A protein surface that sets acidic side chains beside aromatic rings poses a chemical problem: burying the rings is rewarding, but stripping water from the charges is costly. Such was the site on this target, a BrnT family toxin from Actinomycetes, and the binder was a nanobody. All structures and binding outcomes here came from computed predictions, with nothing measured.

Target sequence: MGSPADAEFLEIDERNELHITKHGITAAELEQVFENYPVWAPNRRGRTATYLMVGRTFGGRPVIAAVFYDEMRRVVRPISVRECTQAEINKWL

Starting nanobody: QVQLQESGGGLVQPGGSLRLSCIASGRTSSIASTGWFRQVPGKERTFVSGIGWRGGIAYYVNSVKGRFTISRDRAKNTVYLQMNSLKPEDTAVYYCAAMVGPFAYDYWGQGTQVTVSS

The two are predicted to dock like this:
Amino acid sequence: MGSPADAEFLEIDERNELHITKHGITAAELEQVFENYPVWAPNRRGRTATYLMVGRTFGGRPVIAAVFYDEMRRVVRPISVRECTQAEINKWL
Amino acid sequence: QVQLQESGGGLVQPGGSLRLSCIASGRTSSIASTGWFRQVPGKERTFVSGIGWRGGIAYYVNSVKGRFTISRDRAKNTVYLQMNSLKPEDTAVYYCAAMVGPFAYDYWGQGTQVTVSS
């Protein structure tokens, strides 16, 4: 059973960048979160193969993202991204 | 569990260069990323640059982009900050810090003074 923690690549391109950055998190910041050993959890409100990626940028900014995990390609593709609430920081970080 | 030691600070003229080093020891396999911060007296520490230990992805705040380069030598557990084209505004105490997993920076070095003046 594949885990998004095994993902090798975070897929951000021109087609999804505007959507995922609408809450003020840049693509570069999200790449940092992916690199920075984030917490992975099933997204129980989402479809199969959707997960939460929760972590921090190198500057310490707390970020939560819903992602789709393509197990065959070992790629995660962000669906939505925002800064964590304080409750989410307390729960995950 | 993780100890950090900075070195390489000093006094330079505007336009000069310095290279800071941050040597990590202890449970270094747990480090996710290393960041450089700087602090001017009376103000909070501010982030300057960071690098991931897994993939070596580097990030810089806009004010230093193009002038500073962060890098790592995994064999030596050392992170470097090459600072070129230094300006008086870069004068500060520079600290390295380590993040273990996705948590806040819990491990800090002692700081090294960088002074840029004519």

Numbering is sequential along each chain rather than by an antibody scheme. At the start, the binder's CDR1 lay against target N36, Y37 and F58, CDR2 gathered around target E35, and CDR3 reached target R56, F58 and L93. Each variant was compared with its parent, the best design up to that point. Mutations always refer to the binder.

The Y105L variant was predicted to bind about as well as its parent. In CDR3, tyrosine had packed against target F58 and hydrogen-bonded to its backbone, whereas leucine made no lasting contact. Those interactions were apparently dispensable, but the parent stayed.

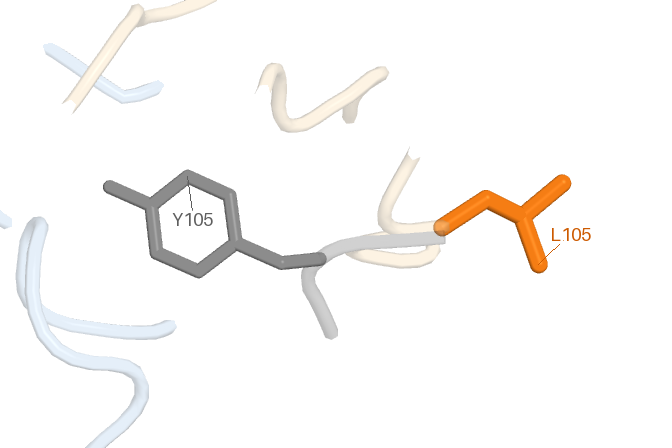
Y105L, with the old binder overlaid on the new pose and no target residue near enough to draw; close-ups show old side chains in gray, new ones in orange and target residues in blue. The close-ups each come from a single predicted structure, whose polar contacts are dashed; a bond that most other predictions lack is treated as absent in the text.

After I57L, the predicted affinity was higher. Isoleucine at this CDR2 position had touched only target E35, while leucine also reached E31, Q32 and F58. Moving the branch one carbon farther from the backbone probably let the same atoms fit the surface better. This variant became the parent.

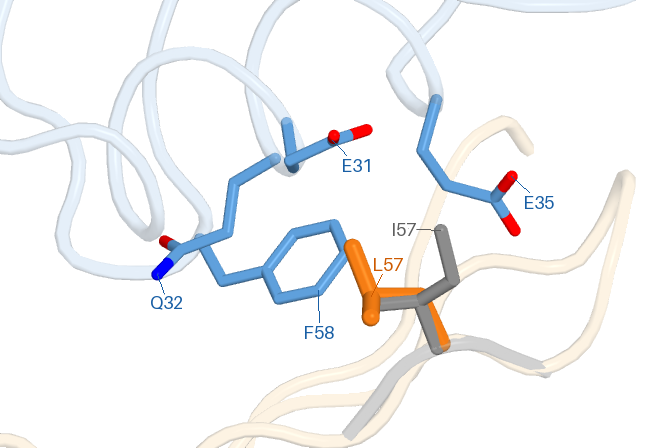
I57L with target E31, Q32, E35 and F58.

Introducing G52N brought a steep decline in modelled binding. The CDR2 glycine had only grazed target E35 and F58. Asparagine hydrogen-bonded to the E35 backbone and packed on F58, but binder R54, G55 and G56 lost hydrogen bonds to target F34 and E35. The added side chain seems to have displaced its own loop.

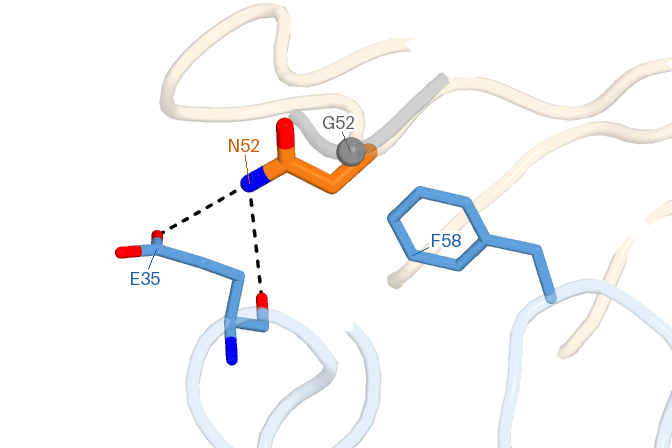
G52N with target E35 and F58.

For R54N, G55A, P102L and F103D together, the prediction was severely impaired binding. In CDR2, N54 lost arginine's hydrogen bond to the target F34 backbone, while A55 kept its backbone bond to E35. In CDR3, L102 packed on target P38, V39 and L93, but D103 gave up phenylalanine's contact with L93. Placing a charge by that nonpolar patch may have been costly, though no mutation was isolated.

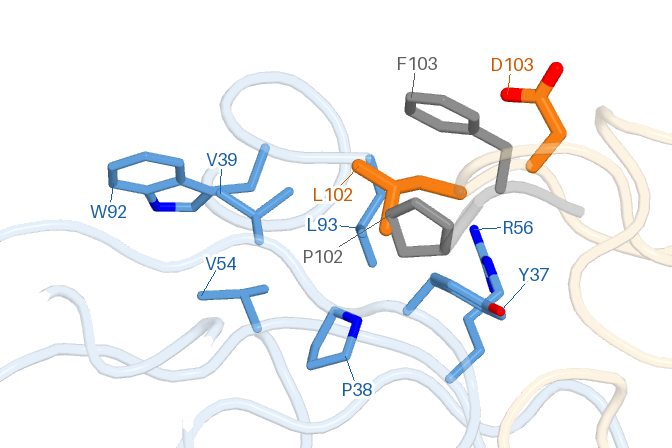
P102L and F103D near target P38, V39, R56 and L93.

Next came G101E, which was predicted to hurt binding. This CDR3 glycine had lain lightly against target N36 and Y37, and glutamate packed on Y37. The contacts did not explain the loss, although an extra carboxylate may have been unwelcome near an acidic surface.

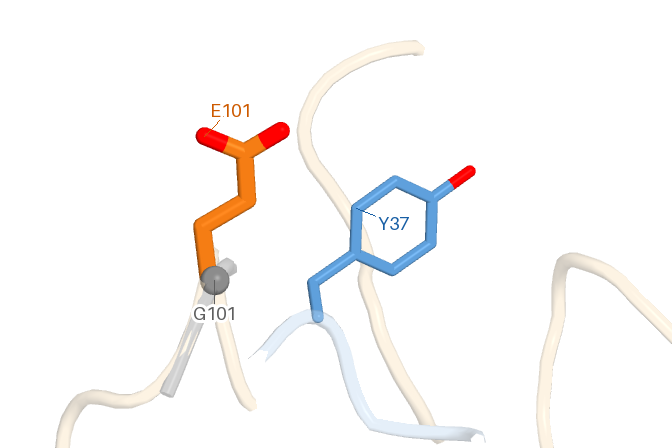
G101E with target Y37.

In the model, A104G appeared favorable to binding. Both alanine and glycine merely brushed target R56, but their CDR3 neighbors gained: binder P102 now packed on target G55, and binder F103 on target V39. Glycine permits backbone angles that alanine resists, which plausibly let the loop settle closer. The mutation was carried forward.

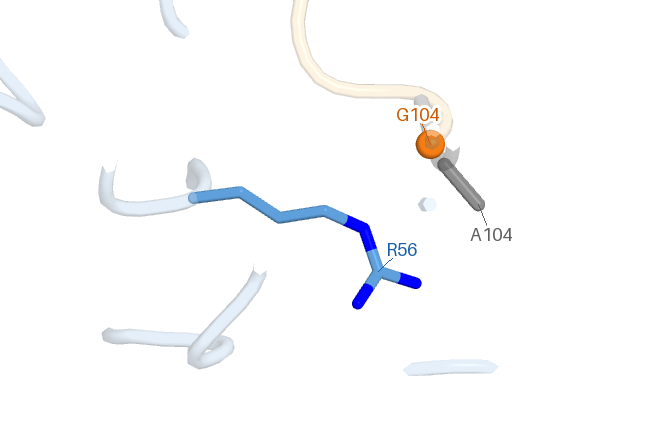
A104G with target R56.

The P102Y variant was expected to be far less able to bind. Proline had nestled against target Y37, P38, G55 and L93. Tyrosine kept L93 and the backbone hydrogen bond to target R56, but lost the rest, and it took up target V39 as binder F103 let go of it. Proline's compact, rigid ring probably suited this hollow better.

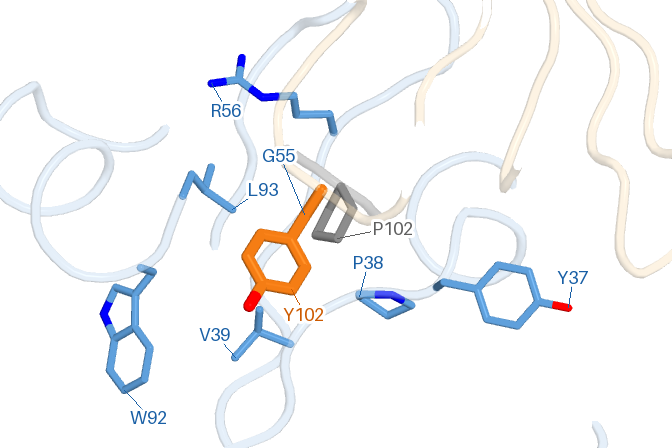
P102Y with target Y37, P38, V39, G55, R56 and L93.

After S33G, R54E, L57I and F103L, the computed affinity was much lower, and no reliable pose emerged. The set removed the serine that had hydrogen-bonded to target N36, put an acid where arginine had lain against target E35, undid the leucine gain, and shrank the side chain facing target V39 and L93. Their separate costs remained unknown.

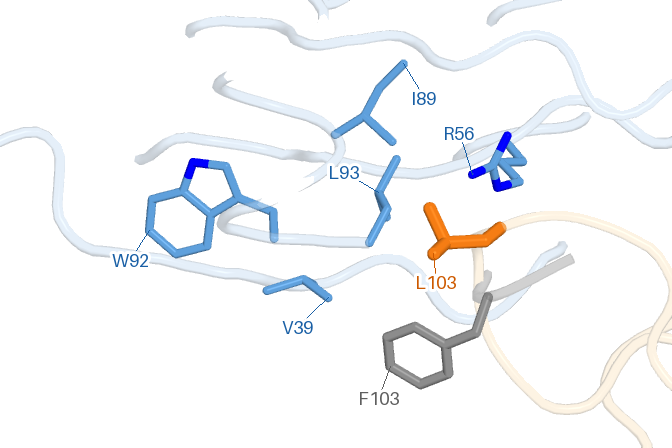
F103L overlaid on the parent's pose, near target V39, R56, W92 and L93.

Combining G52R, G56E, L57Y and Y59R produced a sharp fall in predicted binding. The complex could not be placed with confidence, so only the old contacts offered clues. Two CDR2 glycines beside target E35 had acquired long, charged side chains, and both residues packing on target Q32 had changed. Crowding was a plausible cause.

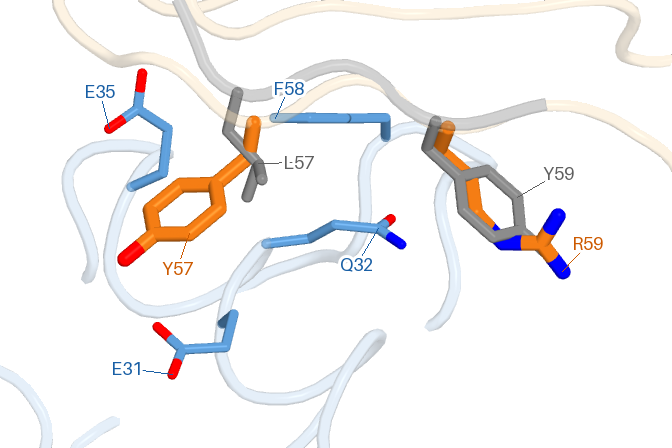
L57Y and Y59R overlaid on the parent's pose, with target E31, Q32, E35 and F58.

For A32E, G56N, L57M and Y59L, the model returned greatly weakened binding, with an uncertain pose. Binder A32 had rested on target N36 and Y37, G56 had bonded through its backbone to target E35, and L57 and Y59 had covered target Q32. Like the previous variant, this one replaced all three of those CDR2 residues, so their roles could not be separated.

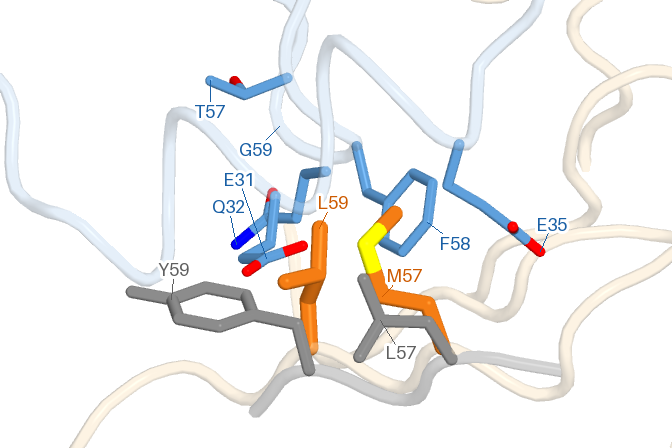
L57M and Y59L overlaid on the parent's pose, with target E31, Q32, E35 and F58.

Then came G55R, which left predicted binding about unchanged. Arginine preserved glycine's backbone hydrogen bond to target E35, packed against that residue, and added a hydrogen bond to the target A7 backbone. Ordering a long, flexible side chain may have offset those gains. The parent was retained.

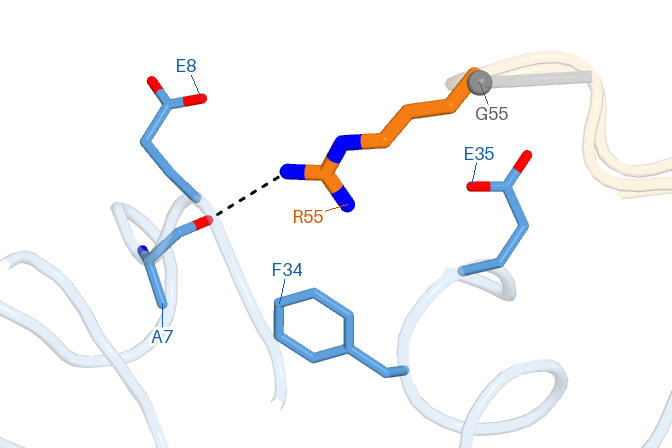
G55R with target A7, E8, F34 and E35.

S33I seemed inconsequential for modelled binding. In CDR1, isoleucine exchanged serine's hydrogen bond to target N36 for packing and still touched F58, while neighboring contacts shifted. The hydrogen bond was evidently replaceable, but this mutation was not kept either.

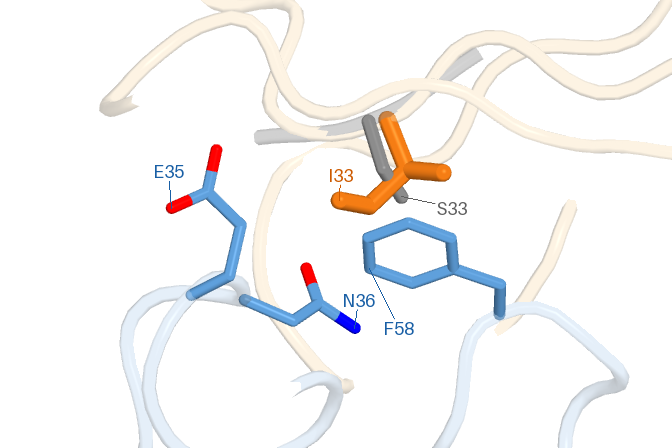
S33I with target E35, N36 and F58.

The variant carrying S33V, R54K, G55R and F103Y was predicted to be better able to bind. V33 packed on target N36 and F58. K54 kept the backbone bond to target E35 and the contact with Y37, but lost the bond to F34. R55 formed a salt bridge with target E35, packed on F34 and bonded to the A7 backbone, while Y103 held target L93 but not V39. G55R alone had been neutral, so the gain could be credited only to the set, which became the parent.

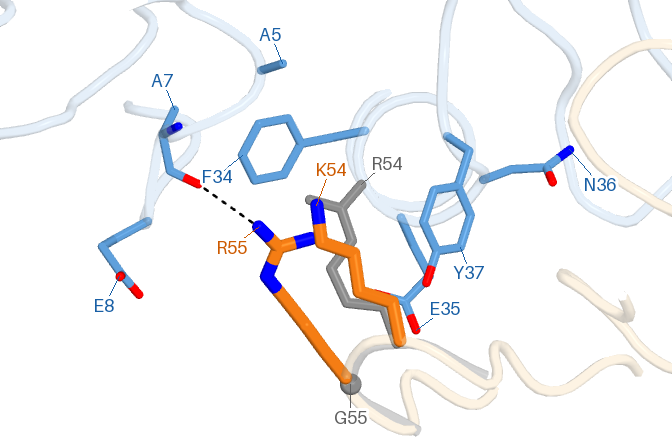
R54K and G55R with target A7, F34, E35 and Y37.

After M99N, the expected affinity was lower. The CDR3 methionine had packed on target F58, whereas the shorter, polar asparagine only skimmed N36. Binder R55 gained a salt bridge to target E31, but binder P102 lost target Y37. The lost nonpolar packing presumably outweighed the new polar contacts.

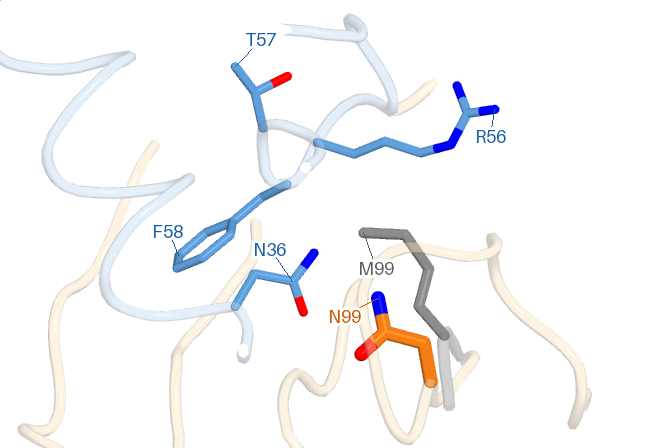
M99N with target N36, R56 and F58.

Introducing L57E gave a decline in computed binding. Of leucine's contacts with target E31, Q32, E35 and F58, glutamate kept only E35. Binder R55 also lost its salt bridge, and binder Y59 its contact with target F58. Repulsion from the target's glutamates probably compounded the poorer packing.

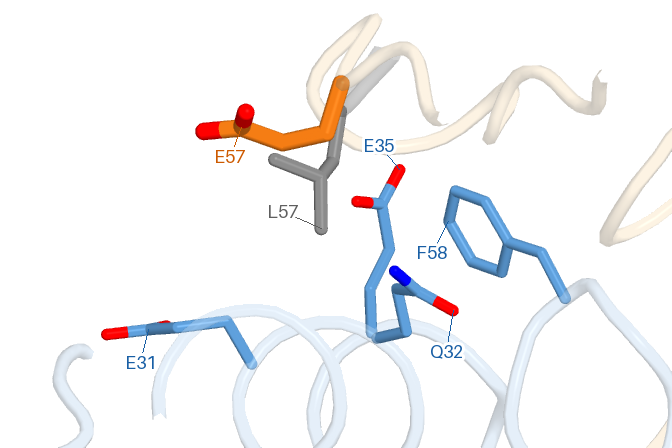
L57E with target E31, Q32, E35 and F58.

For G52T, K54R, G104L and Y105M, the prediction was heavily impaired binding, with no dependable pose. Arginine at position 54 and the loss of binder Y105 had each been tolerated before. Suspicion therefore fell on the glycines that had lain near target E35 and R56, although the combination could not prove it.

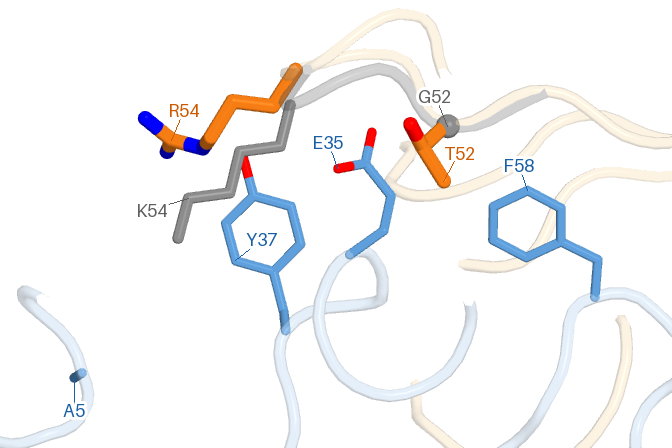
G52T and K54R overlaid on the parent's pose, with target E35, Y37 and F58.

The best design overall carried I57L, A104G, S33V, R54K, G55R and F103Y. It was predicted to bind far better than the starting nanobody, with a confidently modelled interface.

Final nanobody: QVQLQESGGGLVQPGGSLRLSCIASGRTSSIAVTGWFRQVPGKERTFVSGIGWKRGLAYYVNSVKGRFTISRDRAKNTVYLQMNSLKPEDTAVYYCAAMVGPYGYDYWGQGTQVTVSS

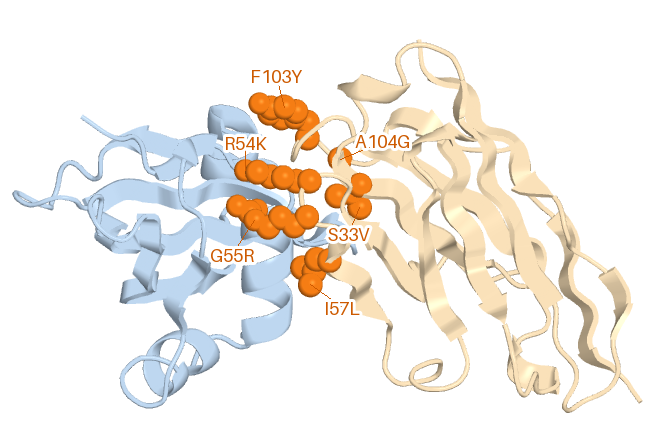
The final complex, with the target in pale blue, the binder in pale orange and side chains that differ from the start as orange spheres.

For this target, the predictions favored a CDR2 whose backbone at positions 54 to 56 hydrogen-bonded to target E35, with basic side chains at 54 and 55 in the best design. They favored nonpolar cover for target F58, notably from binder L57 and M99, with F47 and Y59 alongside. In CDR3 they favored proline at 102, against target Y37, G55 and L93, and the best designs kept an aromatic ring at 103 on target L93. Binder positions 33 and 105 were more forgiving.

The predictions argued against acids at binder positions 57 and 101, a short polar residue at 99, and a bulky ring at 102. They also favored glycine at 52 and 104, residues that scarcely touched the target but seemed to let their neighbors reach it.